Researcher: The binder covers a largely nonpolar, alanine-rich helical surface on a predicted transcriptional regulator with a lambda repressor-like DNA-binding domain, from Roseospirillum parvum.

The target sequence is: MNLRAIKHRAIDIRGLLHKRGLTLTGVALAAGLPEAACRVALRQPYYHAEQAIARALDTTAQRLFPERYEPDGTPLHPPKDGSAAAVRPASQKRDCA

The starting nanobody is: QVQLQESGGGLVQAGGSLRLSCAASGNTDNIIFTGWYRQAPGKEREFVASIFKGGVTFYADSVKGRFTISRDNAKNTVYLQMNSLKPEDTAVYYCAVVSRGVSNPYGLSPYWGQGTQVTVSS

Computed backbone of the complex, before any changes:
């Protein structure tokens, strides 16, 4: 995905959030993530932050970041490898920021 | 500008249930979301669940399927229904309301409740 397309998507996502009275920081905090997590997700793969943005916009992460998922919605960038691909539970501090 | 009143904590046996309540009063129009957080002795405060004004919810993985967050819009009250409680759920539970801040775009105005103790015995 080229840099211009990444910048356009970031503008679109911020605009959609703004219309809902939301910010990237607010979404990250509401999802229990580090405050910068959703900003990072605009630039690079970050599974949990993508999920949080998608839920805040009432859509799917695959629709927002189609190049980061397989057609069935399986992430190409899981937080863990396939044998341990499960998202770490909160008791193990998911995405330790 | 927002006052919070928490209730519903207590002592319960493992496998039991509790419902926490967080009633908000004051300037509630600027609320973005309400969340529940918990802190066990010797640990950092951790996220449990949240609900946006529009109804979208988030859950920590450790509580998914056992806890349900909901809102009564008429009462400006958010509930955390906690089922199938485990000893590791023992903590002080805090309600927090986050509203639009007056500061820069990275500043949000959180308002915290006093905390309510939940103790789950085995």
């Amino acid at each position: 995905m080229n840099l211009r397309a990444i910048k356009h998507r970031a503008i679109d996502i911020r605009g959609l959030l703004h219309k809902r009275g939301l910010t990237l920081t607010g979404v990250a905090l509401a999802a229990g993530l580090p405050e910068a997590a959703c900003r990072v997700a605009l630039r690079q793969p970050y599974y949990h932050a993508e999920q949080a943005i998608a839920r805040a916009l009432d859509t799917t992460a695959q629709r927002l970041f189609p190049e980061r998922y397989e057609p069935d919605g399986t992430p190409l960038h899981p937080p863990k490898d396939g044998s341990a691909a499960a998202v770490r539970p909160a008791s193990q501090k998911r995405d330790c920021a | 500008q927002v006052q919070l009143q928490e209730s519903g904590g207590g002592l319960v046996q493992a496998g039991g249930s509790l419902r926490l309540s967080c009633a908000a009063s004051g300037n509630t129009d600027n609320i973005i979301f309400t969340g529940w957080y918990r802190q066990a002795p010797g640990k950092e405060r951790e996220f449990v669940a949240s609900i946006f004004k529009g109804g979208v919810t988030f859950y920590a993985d450790s509580v998914k399927g056992r806890f349900t967050i909901s809102r009564d819009n008429a009462k400006n009250t958010v509930y955390l229904q906690m089922n199938s409680l485990k000893p590791e759920d023992t903590a002080v539970y805090y309600c927090a309301v986050v509203s639009r801040g007056v500061s820069n775009p990275y500043g949000l105005s959180p308002y915290w409740g006093q905390g309510t103790q939940v103790t789950v015995s085995s």

Modeller: Structures and outcomes alike are computed, not measured: each shift in binding reflects how a structure predictor judges that variant's interface. Numbering is sequential along each chain, with no antibody scheme.

The nanobody's Phe33 in CDR1, Phe47 in the framework, and Ser50, Phe52 and Phe58 in CDR2 surround the target's Ala30. Its Val56 and Thr57 meet the target's Arg55.

Researcher: Each trial changes the nanobody and is compared with the incumbent, the best design so far. What does Phe33→Glu do?

Modeller: It ranks far lower. The Phe33 ring lies against the target's Leu29 and Ala30, and with glutamate the complex has no reliable placement. Burying a charge against these nonpolar side chains is probably costly.

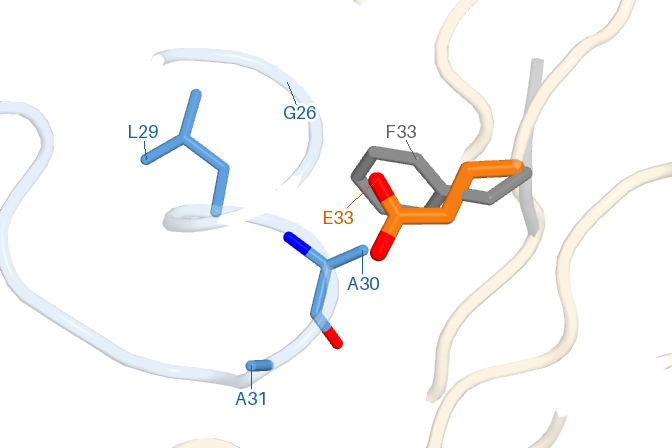
Phe33→Glu laid onto the earlier pose near target Leu29 and Ala30, with the old side chain gray, the new one orange and target residues blue. These views use one predicted model apiece and draw its polar contacts as dashes; some don't hold up in repeat predictions, and the text doesn't count them.

Researcher: And Ser50→Gly with Phe58→Met?

Modeller: Predicted binding is much weaker. Ser50 hydrogen-bonds to the backbone of the target's Ala30, while Phe58 covers its Ala30, Ala31, Ala52 and Arg55. Glycine has no hydroxyl and methionine no flat ring. Either loss could explain why the pose becomes uncertain.

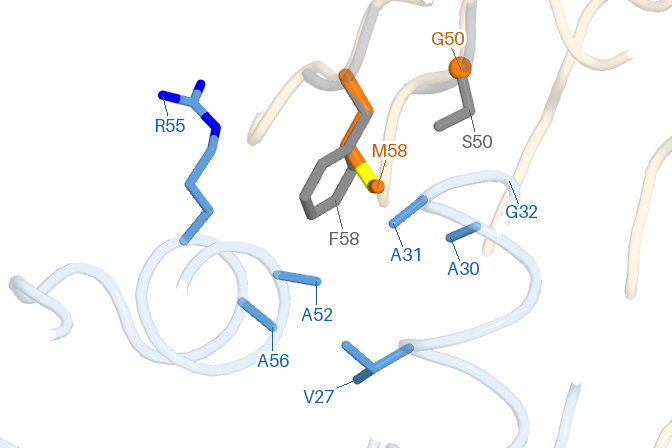
Ser50→Gly and Phe58→Met laid onto the earlier pose near target Ala30, Ala31, Ala52 and Arg55.

Researcher: How does Phe33→Val fare?

Modeller: It ranks far worse, with no dependable pose. Valine is nonpolar but short and branched, so hydrophobicity alone seems insufficient to replace the ring against the target's Leu29 and Ala30.

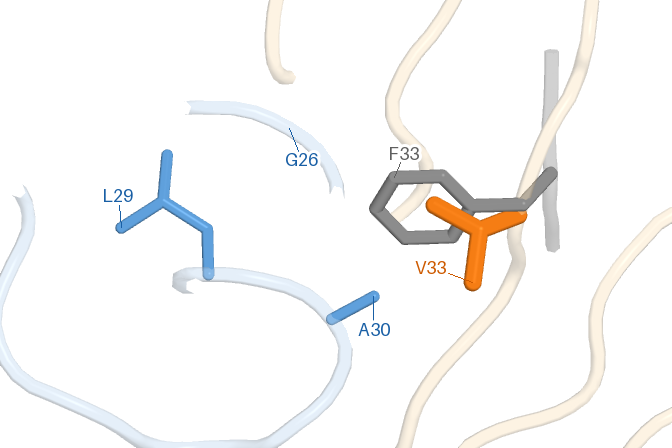
Phe33→Val beside target Gly26, Leu29 and Ala30.

Researcher: What about Ser50→Phe and Val56→Trp?

Modeller: That variant is expected to be a much weaker binder. Its placement is unclear. Phenylalanine cannot make Ser50's hydrogen bond to the target's Ala30, and tryptophan adds bulk where Val56 rests on the target's Arg55. Crowding is plausible at either site.

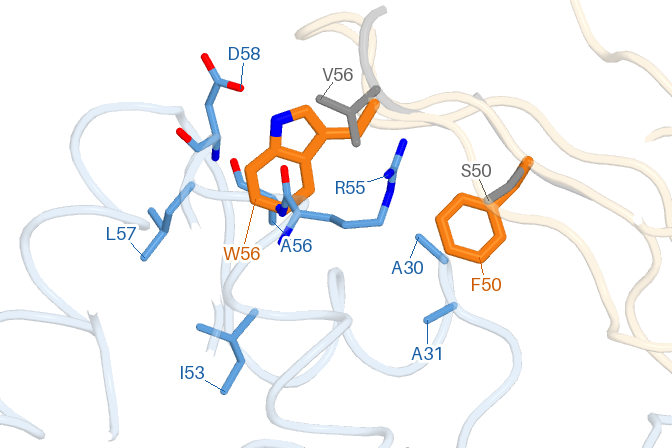
Ser50→Phe and Val56→Trp laid onto the earlier pose near target Ala30, Arg55 and Ala56.

Researcher: What happens with Phe33→Pro?

Modeller: It ranks far below the incumbent, and no trustworthy complex emerges. Proline gives up the aromatic face that meets the target's Leu29 and Ala30, and may also distort the CDR1 backbone.

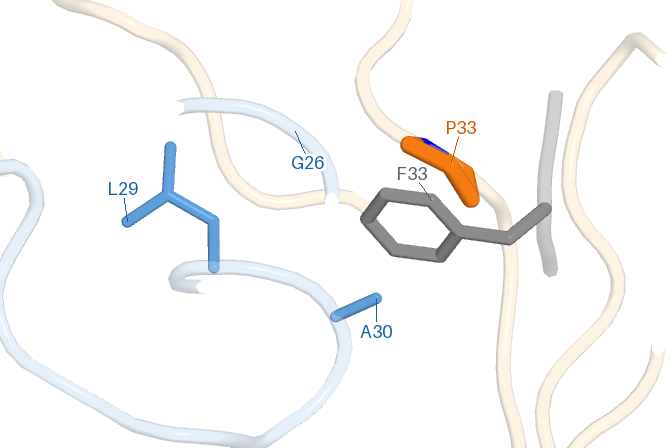
Phe33→Pro beside target Gly26, Leu29 and Ala30.

Researcher: And Tyr59→Asn, in CDR2?

Modeller: Predicted binding is about the same, so the incumbent stays. The pose shifts, but neither side chain keeps a lasting contact with the target, which may be why the swap matters so little.

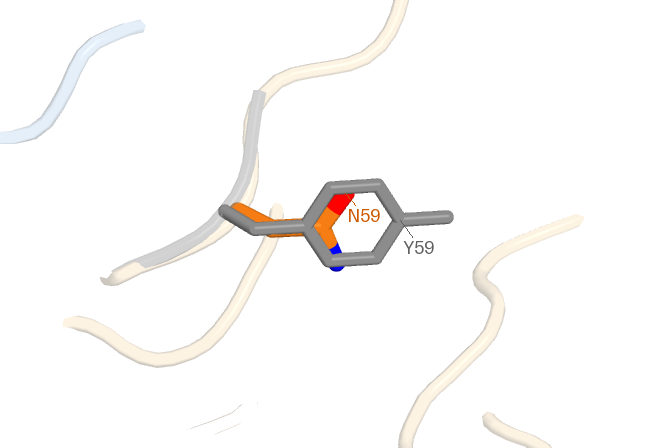
Tyr59→Asn, with no target residue close enough to be drawn.

Researcher: How about Phe33→Tyr with Phe58→Asp?

Modeller: The pair ranks much lower and leaves the pose unresolved. Tyrosine keeps a ring for the target's Leu29 and Ala30 but adds a hydroxyl. Aspartate puts a charge where Phe58 covered the target's alanines, and the nearby Arg55 evidently doesn't rescue the variant. Tyrosine can't be judged separately here.

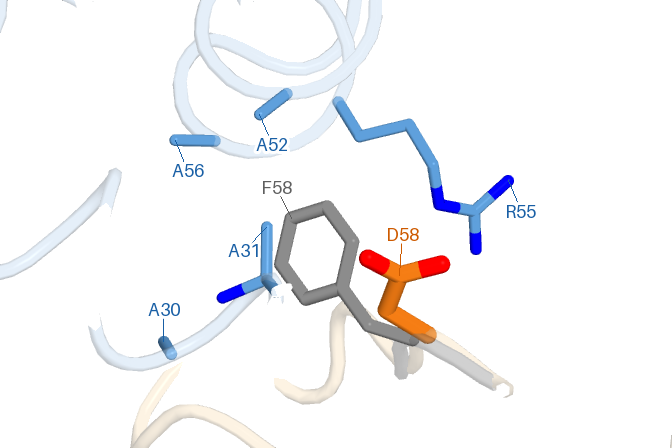
Phe58→Asp laid onto the earlier pose near target Ala30, Ala31, Ala52 and Arg55.

Researcher: And Phe33→Leu with Phe58→Arg?

Modeller: Predicted binding is far weaker, without a credible pose. Both rings leave the target's Ala30, and the new arginine would bring a positive charge to a nonpolar patch beside the target's own Arg55. Either change might be responsible.

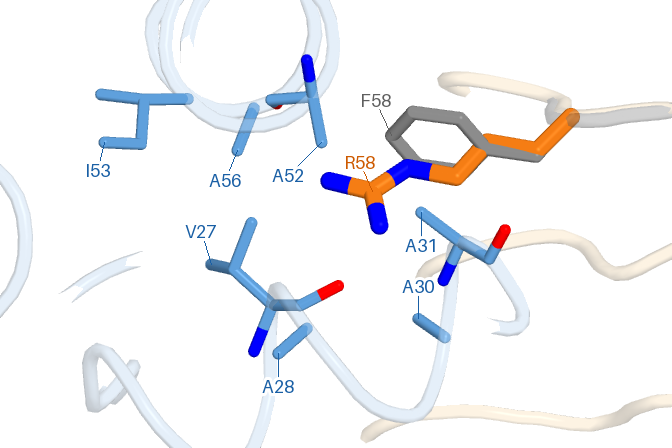
Phe58→Arg laid onto the earlier pose near target Ala30, Ala31, Ala52 and Ala56.

Researcher: What do Ile32→Tyr and Val56→Glu give?

Modeller: A design that ranks far worse. Ile32, in CDR1, only grazes the target's Gly21 and Leu22, and tyrosine may not fit there. Glutamate could in principle pair with the target's Arg55, which Val56 touches, but the prediction offers no settled complex to support that.

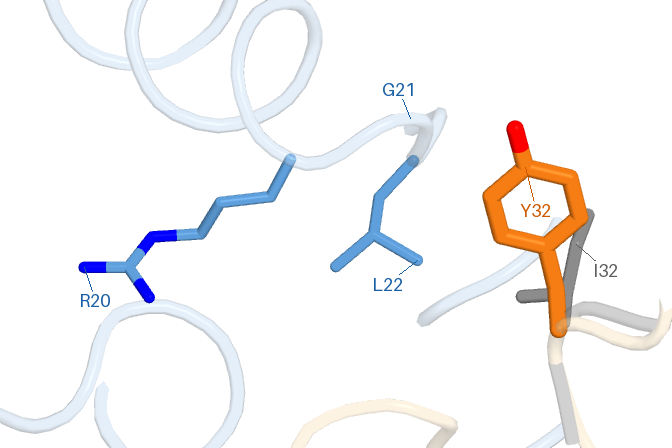
Ile32→Tyr laid onto the earlier pose near target Arg20, Gly21 and Leu22.

Researcher: What about Ser50→Ile with Tyr106→Glu?

Modeller: It is expected to be a far weaker binder, and its pose is uncertain. Tyr106, in CDR3, has no persistent target contact in the incumbent. Suspicion therefore falls on isoleucine, which removes Ser50's hydrogen bond to the target's Ala30 and adds bulk, though that change isn't isolated.

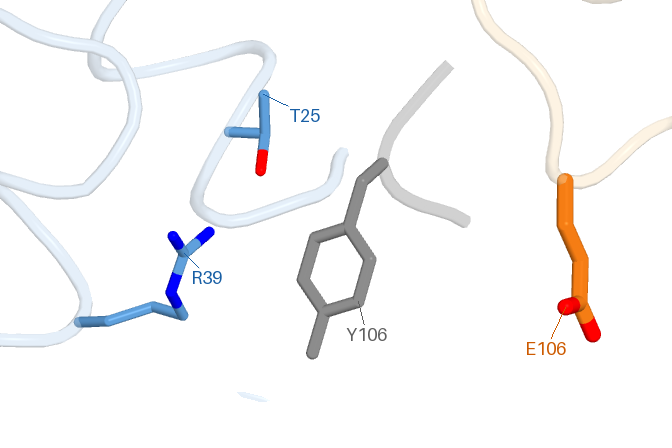
Tyr106→Glu laid onto the earlier pose near target Thr25 and Arg39.

Researcher: How do Arg100→Lys and Gly107→Arg, both in CDR3, compare?

Modeller: They rank higher, and both carry forward into a new incumbent. Neither original residue holds a stable target contact. Afterwards Lys100 just brushes the target's Gly21, and Arg107 stays disengaged. The pose shifts and the nanobody's Tyr106 settles against the target's Thr23. The benefit may come through loop shape, but the contacts explain little.

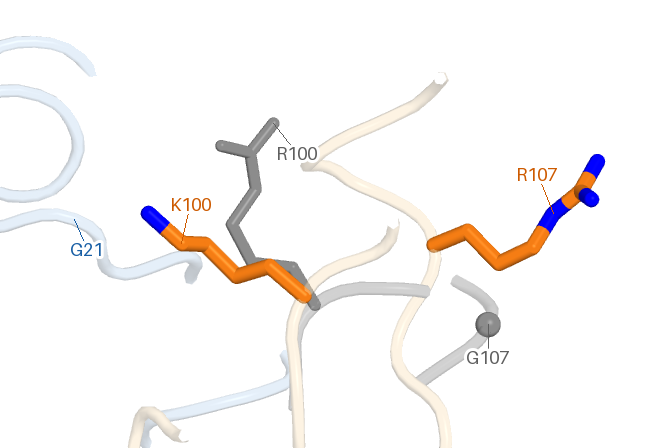
Arg100→Lys and Gly107→Arg near target Gly21, with the old binder laid onto the new pose.

Researcher: And Phe33→Ala with Leu108→Met?

Modeller: Predicted binding is weaker. Ala33 keeps the target's Ala30 but loses Leu29. In CDR3, Met108 trades the target's Thr25 for Leu22, Thr23 and Gly26. As the pose shifts, the nanobody's Ile32 reaches the target's Leu22 and Gly26, and its Tyr37 hydrogen-bonds to the Leu29 backbone. However, its Ser50 and Phe58 stop pressing on Ala30, so gains at the edge may not offset a looser centre.

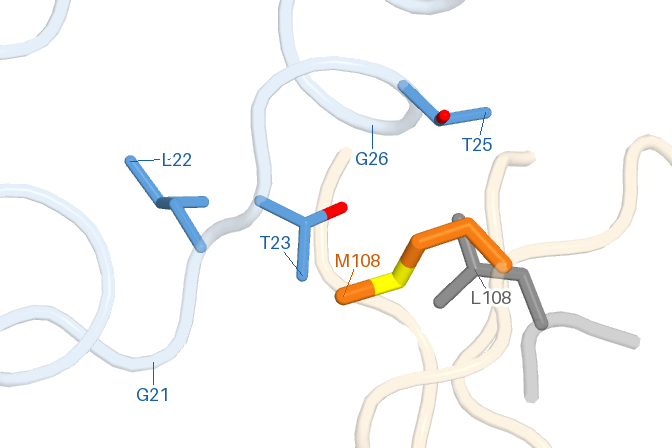
Leu108→Met beside target Leu22, Thr23, Thr25 and Gly26.

Researcher: What comes of Phe58→Tyr with Pro110→Thr?

Modeller: This design is expected to be a stronger binder and becomes the incumbent with both changes. Tyr58 keeps the ring's contacts and adds a hydrogen bond to the backbone of the target's Ala52. In CDR3, Pro110 only skims the target's Pro89, whereas Thr110 rests against it and hydrogen-bonds to the Ala90 backbone.

The pose also shifts: the nanobody's Phe52 exchanges the target's Ala56 for Gly26, and its Thr57 gains a further hydrogen bond to Arg55. Either change could supply the benefit.

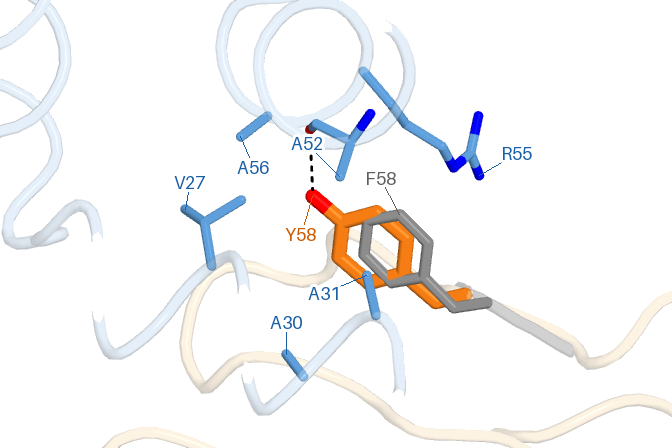
Phe58→Tyr beside target Ala30, Ala31, Ala52 and Arg55.

Researcher: And Tyr58→Phe together with Leu108→Met?

Modeller: That ranks worse. The ring's contacts remain, but the hydrogen bond to the target's Ala52 disappears. Met108 keeps the target's Thr25 and adds Gly26, which the nanobody's Phe52 loses. This fits a useful hydroxyl at 58, although methionine could be at fault, since both trials containing Met108 rank lower.

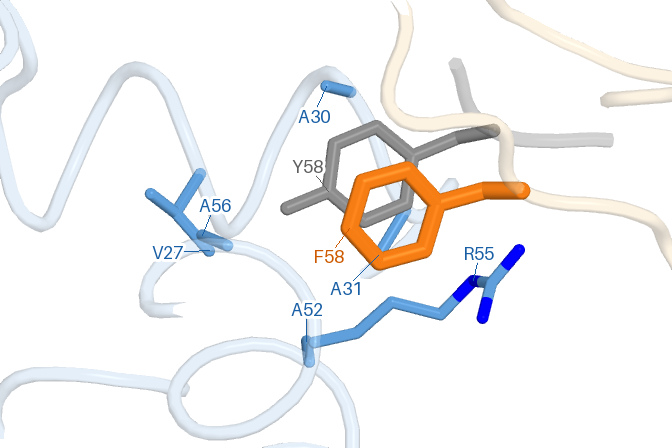
Tyr58→Phe beside target Ala30, Ala31, Ala52 and Arg55.

Researcher: What does Phe52→Ile do?

Modeller: Predicted binding is much stronger, making this the incumbent. Phe52 lies against the target's Leu22, Gly26, Val27 and Ala30. Ile52 keeps Leu22, gives up the others and reaches Ala56. Meanwhile the nanobody's Ile32 and Phe33 both gain the target's Gly26, though Thr57 loses its extra bond to Arg55. I infer that the smaller, branched side chain fits better and lets CDR1 close onto the helix.

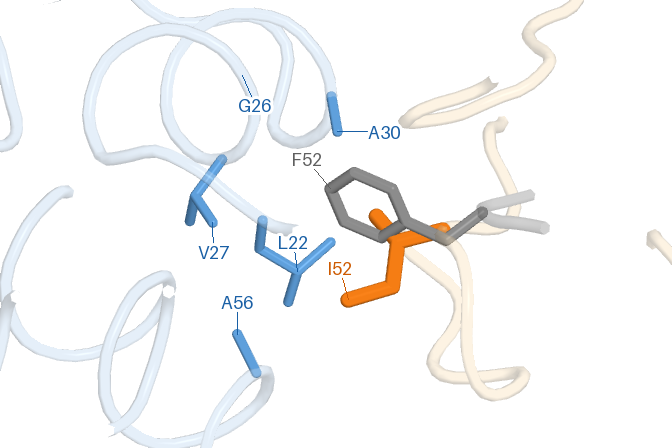
Phe52→Ile beside target Leu22, Gly26, Val27, Ala30 and Ala56.

Researcher: How does Tyr58→Gly do?

Modeller: It ranks far lower, with no convincing placement. In the incumbent, Tyr58 covers the target's Ala30, Ala31, Ala52 and Arg55 and hydrogen-bonds to the backbone at Ala52 and Ala56. Glycine removes ring and hydroxyl alike. As a lone change, it points to this side chain as an anchor.

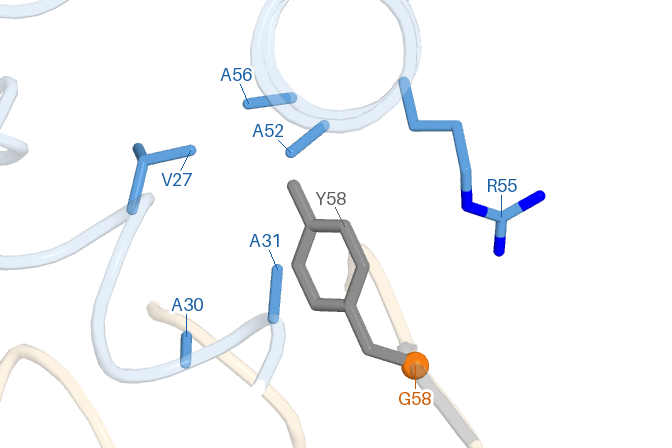
Tyr58→Gly laid onto the earlier pose near target Ala30, Ala31, Ala52, Arg55 and Ala56.

Researcher: What about Lys53→Arg with Tyr106→Gly?

Modeller: The variant ranks about level with the incumbent, which stays. In CDR2, Lys53 lightly touches the target's Arg20, Gly21 and Leu22, while Arg53 sits more firmly on Gly21. Tyr106 by now lies against the target's Arg94 and shares a backbone hydrogen bond with Asp95. Gly106 keeps neither, and the pose shifts. Those contacts may be dispensable, or the changes may cancel.

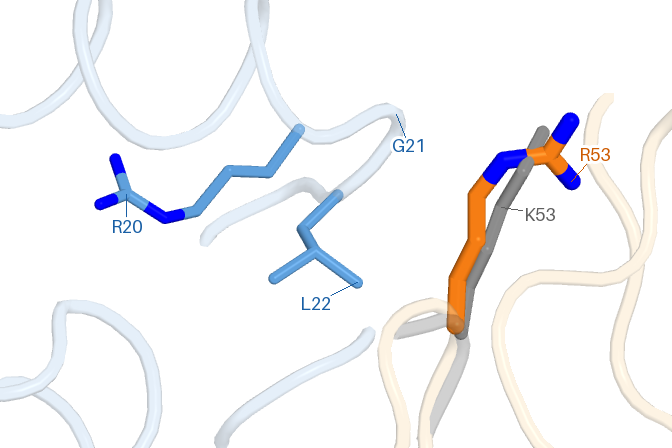
Lys53→Arg beside target Arg20, Gly21 and Leu22.

Researcher: And Phe33→Trp with Asn104→Trp?

Modeller: Predicted binding is far weaker. Trp33 still meets the target's Leu29 and Ala30, but both it and the nanobody's Ile32 lose Gly26. Position 104, in CDR3, makes no regular target contact before or after. The larger ring at 33 may hold CDR1 off the helix, though an indirect effect of Trp104 remains possible.

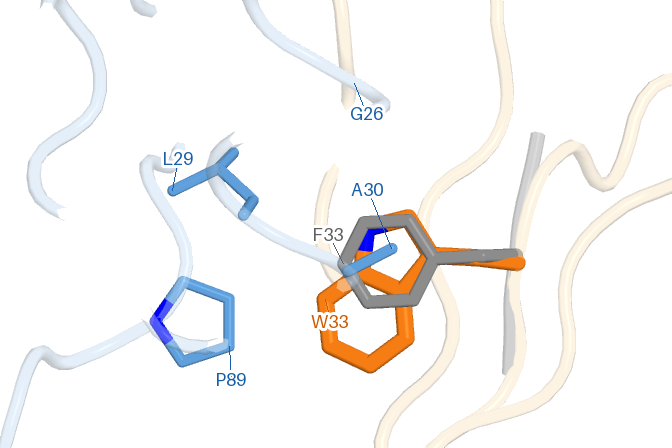
Phe33→Trp beside target Gly26, Leu29, Ala30 and Pro89.

Researcher: Which design is best overall?

Modeller: The one carrying Phe52→Ile, Phe58→Tyr, Arg100→Lys, Gly107→Arg and Pro110→Thr. It ranks far higher than the start, and its interface is predicted with confidence.

Its sequence is: QVQLQESGGGLVQAGGSLRLSCAASGNTDNIIFTGWYRQAPGKEREFVASIIKGGVTYYADSVKGRFTISRDNAKNTVYLQMNSLKPEDTAVYYCAVVSKGVSNPYRLSTYWGQGTQVTVSS

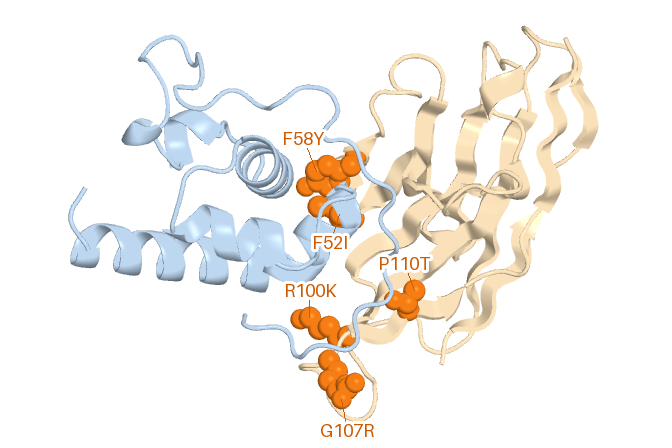
The whole final complex, with the target pale blue, the binder pale orange and side chains that differ from the start as orange spheres.

Researcher: What does this target want from a binder?

Modeller: The predictions favor a close, mostly nonpolar fit around the target's Ala30, with hydrogen bonds to its backbone. On the nanobody, that means phenylalanine at 33 against the target's Gly26, Leu29 and Ala30, isoleucine at 52 against Leu22 and Ala56, and a ring at 58, probably best as tyrosine. Small, polar Ser50 and compact Val56 are worth keeping, although their replacements appear only in pairs.

The nanobody's Phe47 and Thr57, never varied, hold the target's Ala30 to Gly32 and its Arg55, respectively. At the edge, Tyr37, Val98, Thr110 and Trp112 gather around the target's Pro89, and Leu108 meets its Thr25. Lys100 and Arg107 help as a pair, for unclear reasons.

The predictions argue against replacing Phe33, especially with glutamate, valine or proline, and against removing the ring at 58. More tentatively, they disfavor bulk at 50, tryptophan or glutamate at 56, and methionine at 108.